Client: The target is the molybdopterin synthase catalytic subunit from Thermodesulfobacteriota: MFKVISSAEEMPSLDSLIQEINEKAQGKIGLVFSYTGIVREYSRNGTKVKGVRIKVDRDKLAEIIEEAQKLPGIFEVRAFVREGELKVGDYVMRLVGAGDFRDNVINSLTNVLNQIKESVTYKEEIPA

The starting nanobody, numbered sequentially along its chain, is: EVQLVESGGGLVQAGGSLRLSCVASGINANLYVMAWYRQPPGNERDWVATIADDITKYADSVKGRFTVSRDNAKNTLYLQMNSLEPEDTATYYCWDFINRIWGQGTLVTVSS

Computed backbone of the complex, before any changes:
């Protein structure tokens, strides 16, 4: 499951997501692993930043998340990606993966996260 | 710059077996997270199987009949297809999940 949300919408809480997934899984999962991206006050090169503008390729996100459900050991992957203008401290993305064993889930989610960052999200930093 | 080349397709009688190969090449070529898909004539592409590291997952329609494996020394992904049925007729593609690259496909025809 995935959702593109506006910069004004709140991210779903991790606690509610974990509880919902665990109830659905009925004992078939051994962990939930998550990533939350946050807007920093500086770029990778150290330049001061007051915000970012994010555009999301919805078709590519859908493809990546559907493919992720097919990974061995995965019960469910959920992604929430914000689009629009975000301020320092805002949540950019929440990616949640649930599955059977630690290595399967962590490795799979890392691969999914990398693909989202490489081909789904287009970030323009707003200088301070 | 990763390339995938499938081979081993052909005509086979129902109940028969076939082994497909997918050879990976290029600087960042690896077979860590790979999948097989198939496209029946005139239809959409269907997922067949995925391998991640040494763990596998299969579509219900092929479970018990197909086995995916790989040989890292040869940079080759395999699909062993047993007990073939006419509905297995399709062009079979390998897919690199990491690099998001398709092979050219290899045609499998299963006759009754």
């Amino acid at each position: 499951m995935f959702k593109v949300i506006s910069s004004a919408e709140e991210m779903p809480s991790l606690d509610s997501l974990i509880q919902e997934i665990n109830e659905k899984a009925q004992g078939k999962i051994g962990l939930v692993f998550s990533y939350t991206g946050i807007v920093r006050e500086y770029s990778r090169n150290g330049t001061k930043v007051k915000g970012v503008r994010i555009k999301v390729d919805r078709d590519k996100l859908a493809e990546i998340i559907e493919e992720a459900q097919k990974l061995p050991g995965i019960f469910e992957v959920r992604a929430f990606v914000r689009e629009g203008e975000l301020k320092v401290g805002d949540y950019v993305m929440r990616l949640v993966g649930a599955g059977d064993f630690r290595d399967n889930v962590i490795n799979s989610l890392t691969n999914v996260l990398n693909q989202i960052k490489e081909s789904v999200t287009y970030k323009e930093e707003i200088p301070a | 710059e990763v390339q995938l080349v499938e081979s081993g397709g052909g005509l086979v009688q129902a109940g028969g077996s076939l082994r497909l190969s997918c050879v990976a090449s290029g600087i960042n070529a690896n077979l860590y997270v790979m999948a097989w898909y198939r496209q029946p004539p005139g239809n959409e592409r269907d997922w067949v199987a995925t391998i991640a590291d040494d763990i596998t997952k299969y579509a219900d329609s092929v479970k018990g009949r197909f086995t995916v494996s790989r040989d890292n020394a040869k940079n080759t992904l395999y699909l062993q297809m047993n007990s073939l049925e006419p509905e297995d007729t399709a062009t079979y593609y390998c897919w690199d999940f990491i690099n998001r690259i398709w092979g050219q496909g290899t045609l499998v025809t299963v006759s009754s």

Consultant: Every structure and every effect on binding discussed here is a computed prediction, not a measurement.

Client: Does the nanobody gain or lose predicted affinity with Ala52Trp?

Consultant: It loses a great deal. Ala52, in the binder's CDR2, rests against the target's loop residue Pro72. With tryptophan there, no reliable binding pose emerges. The large ring may be hard to accommodate among its present neighbours.

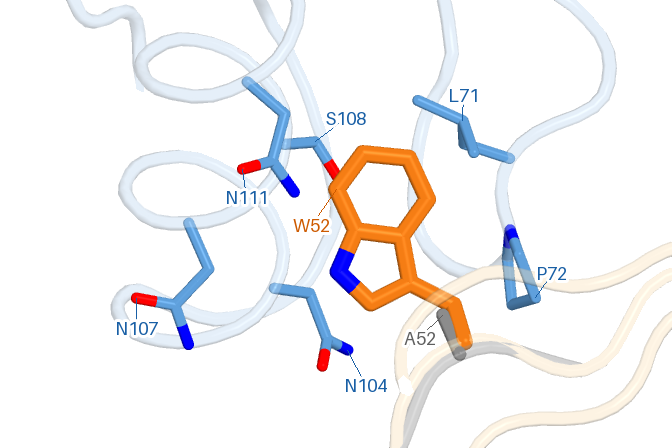
Ala52Trp overlaid on the earlier pose near target Leu71, Pro72 and Asn107, with the old side chain gray, the new one orange and target residues blue. Throughout, dashed lines are the polar contacts of just the one model drawn; only those that persist from model to model count as bonds in the text.

Client: How does Ile55Val/Ile98Val/Arg100Gln rank against the starting design?

Consultant: Far below it in predicted binding, with no dependable pose. The binder's Ile55 lies against target Pro72, and its Ile98 against Asn111. Its Arg100, in CDR3, forms salt bridges with Glu63 and Glu67 and a hydrogen bond to Gln115. Valines have less reach and glutamine has no charge, but their effects cannot be separated here.

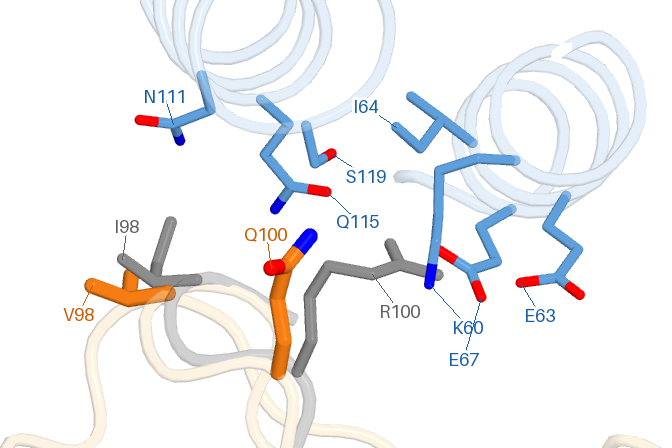
Arg100Gln and Ile98Val overlaid on the earlier pose near target Glu63, Glu67, Asn111 and Gln115.

Client: Does Ala52Arg/Ile55Gly/Phe97Ala leave the predicted affinity intact?

Consultant: No, it drops sharply, and the binder's placement becomes uncertain. Phe97 in CDR3 nestles against target Glu67, Leu71 and Gln115, a span alanine cannot cover. The other mutations put a long, charged side chain beside Pro72 and remove a hydrophobic one. Any of the three could be responsible.

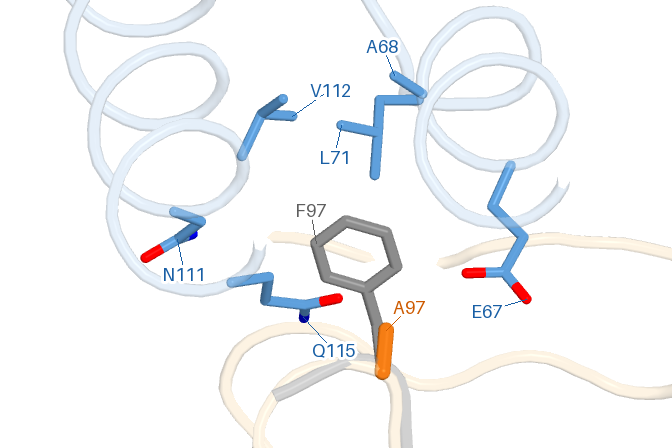
Phe97Ala overlaid on the earlier pose near target Glu67, Leu71 and Gln115.

Client: What happens to binding with Ala52Gln/Phe97His/Arg100Ser?

Consultant: It is predicted to weaken greatly, leaving no trustworthy pose. Histidine keeps a ring at binder position 97, but a smaller, more polar one that may suit target Leu71 less well. Serine cannot replace Arg100's salt bridges, and glutamine adds polar bulk by Pro72. Again, the blame cannot be assigned to one.

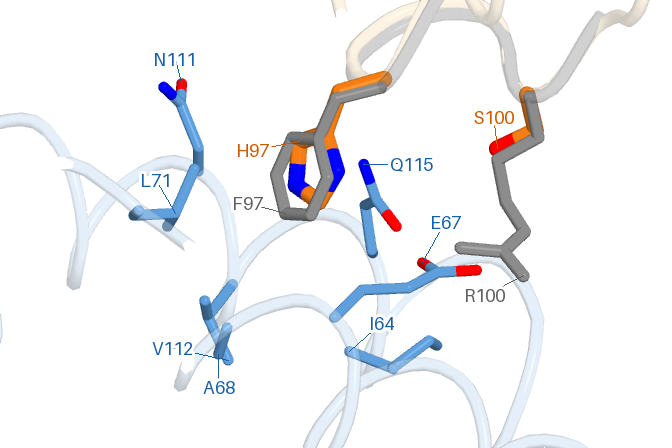
Phe97His and Arg100Ser overlaid on the earlier pose near target Glu67, Leu71 and Gln115.

Client: Is affinity expected to rise or fall with Thr50Gln/Thr56Leu/Lys57Glu?

Consultant: To fall steeply, with no convincing complex. In CDR2, Thr50 sits against target Pro72, while Thr56 only grazes it. Lys57 lies along Lys70 and Pro72 and donates a hydrogen bond to the backbone of Gln69. Glutamate cannot donate that bond, which is one plausible cause among three simultaneous changes.

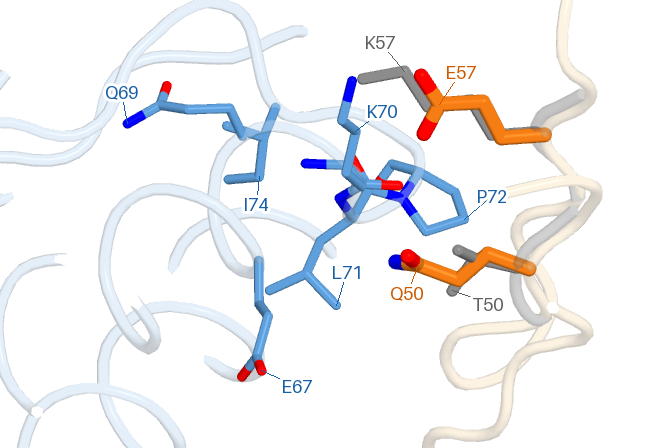
Lys57Glu and Thr50Gln overlaid on the earlier pose near target Gln69, Lys70 and Pro72.

Client: Where does Val33Ile stand relative to the starting design?

Consultant: Above it in predicted binding, so it becomes the best design so far. This CDR1 residue makes only glancing contact with target Leu71 and Asn111, both before and after. The extra carbon may fill a little space near the leucine, but the contacts do not explain the gain.

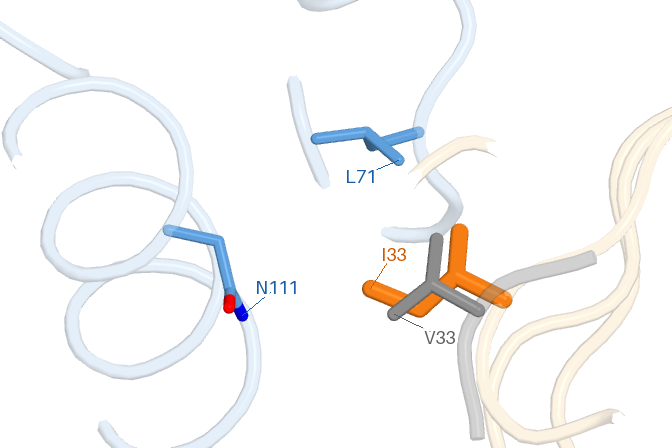
Val33Ile with target Leu71 and Asn111.

Client: Does affinity hold up if we add Ile55Gly?

Consultant: No, the predicted loss is large, and no pose is well supported. Glycine removes the side chain that covers target Pro72 and makes CDR2 more flexible. With only a small alanine at binder position 52, the proline may be left with too little to rest on.

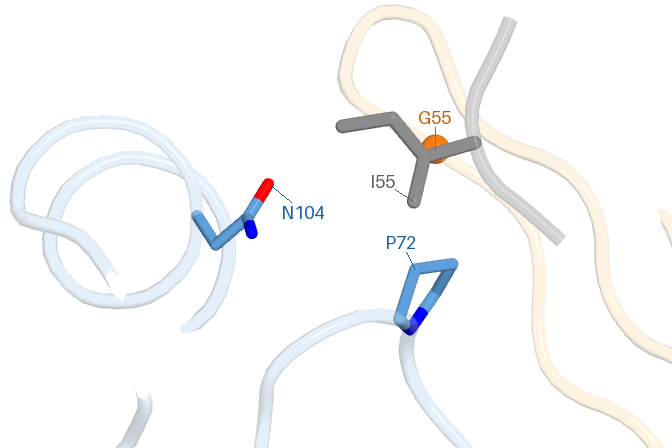
Ile55Gly with target Pro72 and Asn104.

Client: What does Ala52Trp/Ile55Gly/Trp95Arg do to binding?

Consultant: Modelled binding gets much weaker, without a settled pose. Both CDR2 mutations change residues touching target Pro72, while the third replaces a CDR3 ring that leans on Glu67. Moving bulk from position 55 to 52 and offering the glutamate a positive charge seem chemically reasonable, but this combination is not enough.

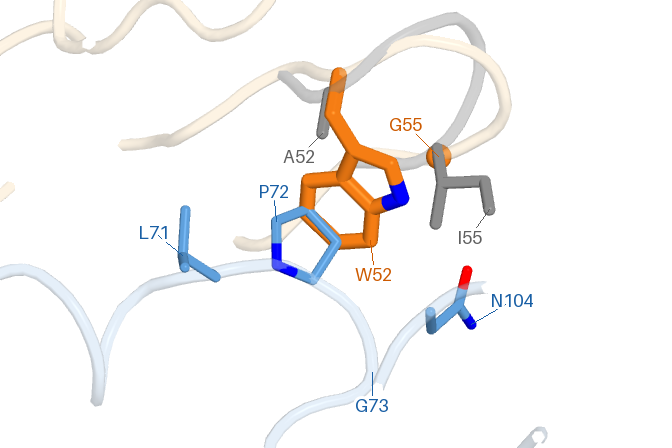
Ala52Trp and Ile55Gly overlaid on the earlier pose near target Leu71 and Pro72.

Client: Does Trp95Arg alone gain or lose affinity against the best design so far?

Consultant: It loses heavily in the prediction, and the pose is unreliable. Arginine could in principle pair with target Glu63 and Glu67. In this sequence, that possibility apparently does not make up for removing the tryptophan's broad contact with Glu67.

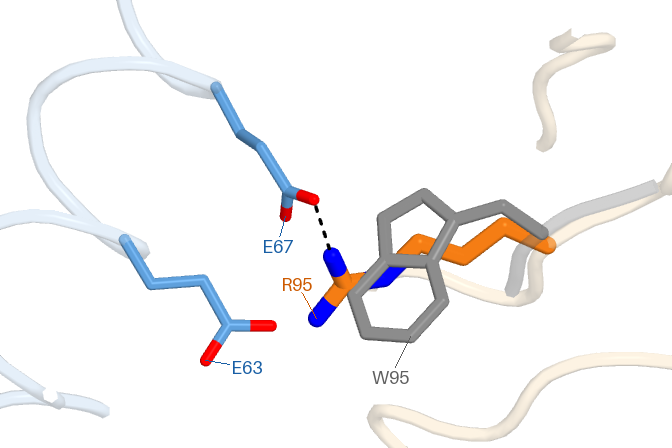
Trp95Arg with target Glu63 and Glu67.

Client: How does Trp95Arg/Asn99Lys rank?

Consultant: Above the best design so far in predicted binding, and both mutations carry forward with Val33Ile. The binder's Arg95 now forms salt bridges with target Glu63 and Glu67. Ile33 settles onto Leu71, while Arg100 rests on Glu63 and is no longer close to the like-charged Lys60.

Lys99 is the only difference from the previous design, yet like the asparagine it has no consistent contact with the target. It may help through CDR3's shape or through extra positive charge facing the acidic helix.

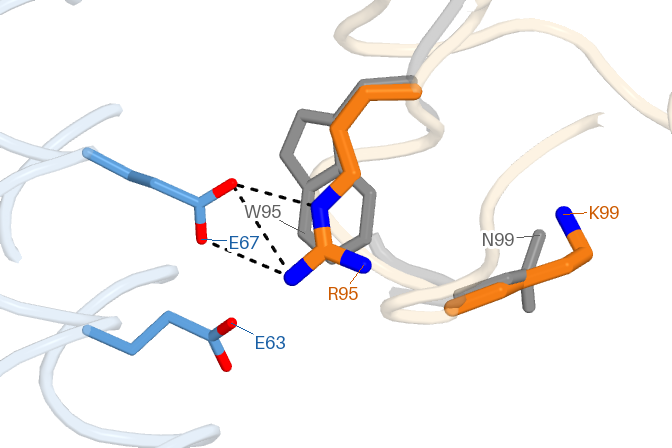
Trp95Arg and Asn99Lys with target Glu63 and Glu67.

Client: Is affinity preserved with Ala52Trp on this background?

Consultant: No, predicted affinity drops, so the mutation is not kept. Where alanine touches only target Pro72, tryptophan also reaches Leu71, Asn107 and Ser108. However, the binder's Phe97 loses its backbone hydrogen bond to Gln115. The ring may shift the binder's seating, and more contact does not by itself mean a better fit.

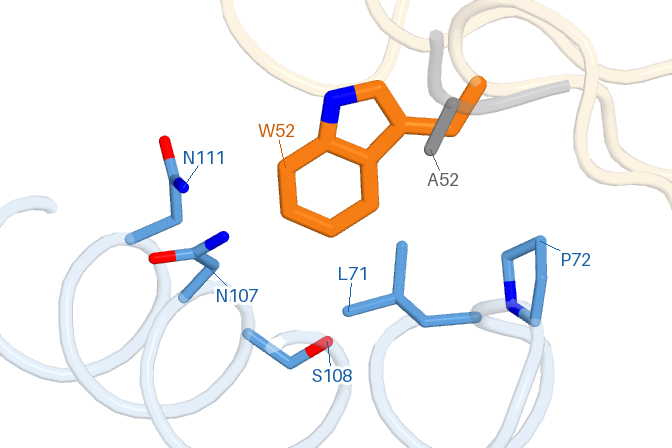
Ala52Trp with target Leu71, Pro72, Asn107 and Ser108.

Client: What happens if we go with Tyr32Asp/Ala52Trp/Ile55Gly?

Consultant: Predicted binding improves, and all three join the best design so far. The binder's Trp52 spreads over target Leu71, Pro72, Asn107, Ser108 and Asn111, while Gly55 just brushes Pro72. Thr50 lets go of Pro72, and Phe97 exchanges its Gln115 contacts for Lys70. Arg100 gains a hydrogen bond to Ser119, though it is near Lys60 again.

Since Trp52 alone is unfavorable on this background, its companions matter. Glycine may make room for the ring, which in turn covers the proline. Position 32 in CDR1 has no lasting target contact as tyrosine or aspartate, but an indirect contribution cannot be excluded.

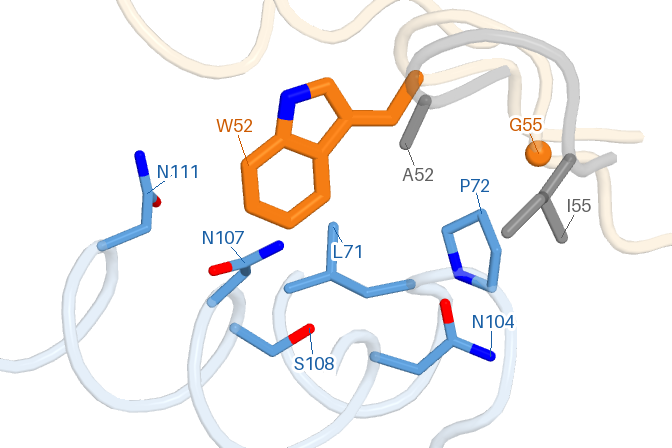
Ala52Trp and Ile55Gly with target Leu71, Pro72, Asn107, Ser108 and Asn111.

Client: Does Arg95Leu/Arg100Tyr raise or lower the expected affinity?

Consultant: It lowers it greatly, and no credible pose remains. Leucine cannot form Arg95's salt bridges with target Glu63 and Glu67, and tyrosine may not reproduce Arg100's hydrogen bonds to Gln115 and Ser119. Removing two positive charges opposite an acidic patch is a likely cause, though neither mutation is isolated.

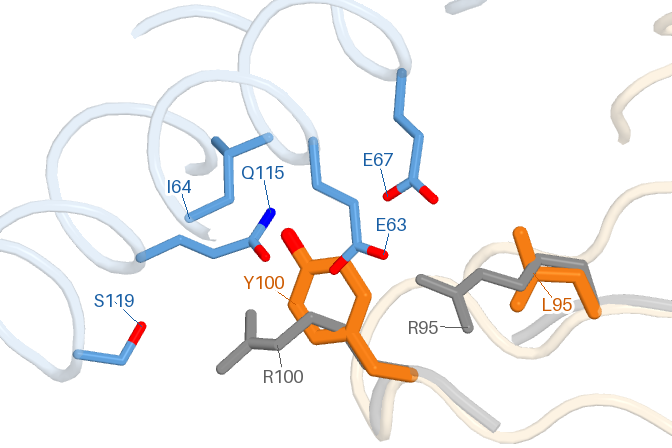
Arg100Tyr and Arg95Leu overlaid on the earlier pose near target Glu63, Glu67, Gln115 and Ser119.

Client: How does Ile98Arg compare with the best design so far?

Consultant: About level in predicted binding, so Ile98 stays. The isoleucine now only skims target Asn111 and Gln115, whereas arginine hydrogen-bonds to Asn111. Meanwhile, the binder's Arg100 loses its bond to Ser119 but moves clear of Lys60. These changes may roughly cancel.

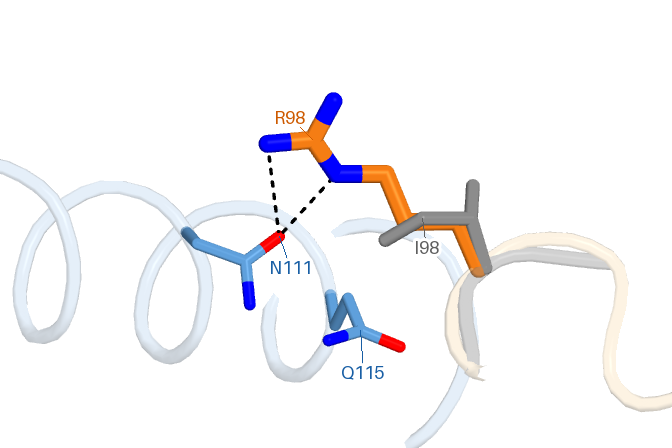
Ile98Arg with target Asn111 and Gln115.

Client: Does Trp52Leu/Lys57Phe leave affinity intact?

Consultant: No, computed affinity falls sharply, with no clear pose. The binder's Lys57 by now hydrogen-bonds to the backbone of target Gln69, Leu71 and Ile74. Its amino group suits backbone carbonyls where a helix gives way to a loop, and phenylalanine has no such donor. Leucine also offers less surface than Trp52, so either mutation could account for the loss.

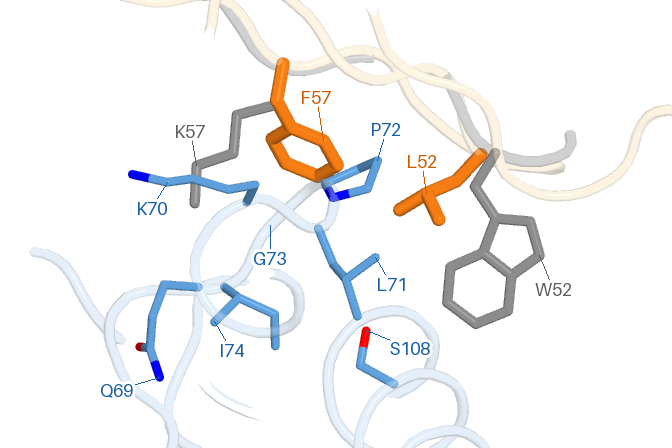
Lys57Phe and Trp52Leu overlaid on the earlier pose near target Gln69, Leu71, Pro72 and Ile74.

Client: What becomes of binding with Arg95Trp/Phe97Tyr?

Consultant: It is predicted to get weaker, so neither is kept. The restored Trp95 hardly reaches target Glu67, and both Arg95 salt bridges disappear. Tyr97 keeps Glu67 and Leu71, gives up Lys70, and adds Asn111 and Gln115, hydrogen-bonding to the latter. The binder's Arg100 trades Ser119 for a salt bridge with Glu67, Thr50 regains Pro72, and Trp52 slips off Leu71. The lost Arg95 bridges may outweigh the gains, but tyrosine's own effect is unknown.

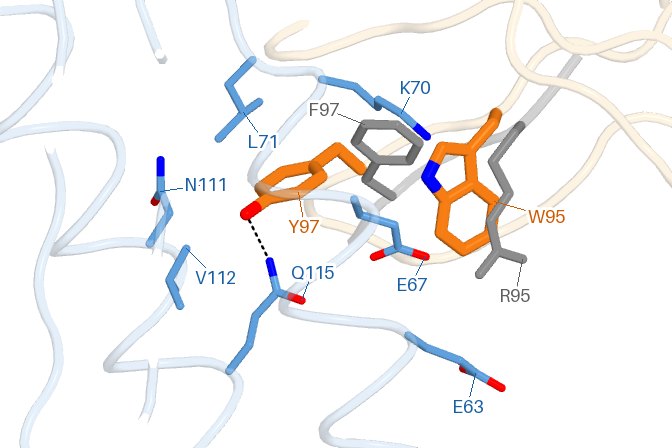
Phe97Tyr and Arg95Trp with target Glu63, Glu67, Leu71 and Gln115.

Client: Does Trp52Leu by itself gain or lose affinity?

Consultant: It is predicted to lose a great deal, and the binder has no reliable placement. Leucine is hydrophobic, but probably too small to stretch from target Leu71 and Pro72 across to Asn107, Ser108 and Asn111 as tryptophan does. With glycine at binder position 55, the interface seems to depend on that broad ring.

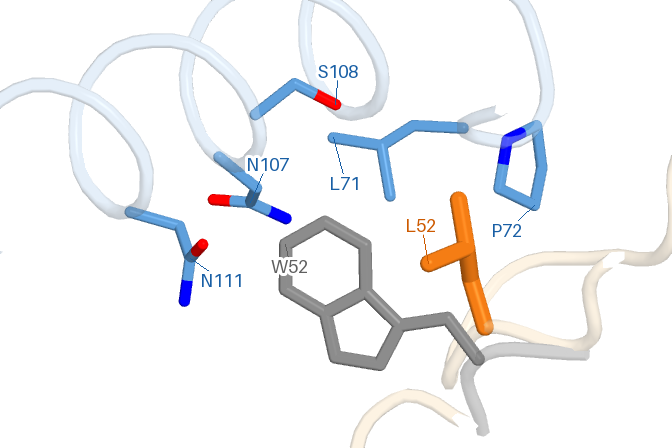
Trp52Leu overlaid on the earlier pose near target Leu71, Pro72, Asn107, Ser108 and Asn111.

Client: Which design is best overall?

Consultant: The one carrying Tyr32Asp/Val33Ile/Ala52Trp/Ile55Gly/Trp95Arg/Asn99Lys. Its predicted binding is far better than the starting design's, and its interface is modelled with confidence.

Its sequence is: EVQLVESGGGLVQAGGSLRLSCVASGINANLDIMAWYRQPPGNERDWVATIWDDGTKYADSVKGRFTVSRDNAKNTLYLQMNSLEPEDTATYYCRDFIKRIWGQGTLVTVSS

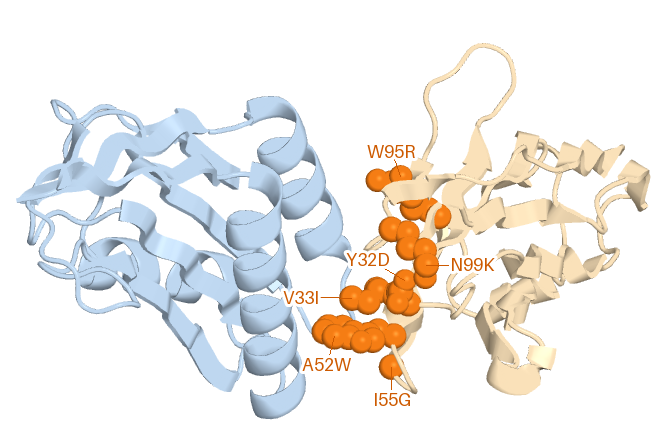
The whole final complex, with the target pale blue, the binder pale orange and the side chains that differ from the start as orange spheres.

Client: What does this target want from a binder?

Consultant: The predictions favor hydrophobic cover for the target's Leu71 and Pro72. The binder supplies it with a large aromatic at 52, isoleucine at 33 and Phe97, while framework Trp47 rests on Lys70. Trp52 is favored in the company of Gly55 and Asp32. Beside it, the exposed backbone of target Gln69, Lys70, Leu71 and Ile74 suits hydrogen-bond donors, here the binder's Lys57 and Thr50.

They also favor positive charge facing target Glu63 and Glu67, provided by Arg95 with indirect help from Lys99. Arg100 adds a long polar reach to Gln115 and Ser119, and position 98 accepts isoleucine or arginine.

The predictions argue against leaving Pro72 without a bulky partner, or removing both CDR3 arginines. Replacing Lys57 or shrinking Phe97 also looks risky, although those changes appear only in combinations. Above all, they favor judging mutations in context: Trp95Arg, Ala52Trp and Ile55Gly each lower predicted binding alone, yet all belong to the best design.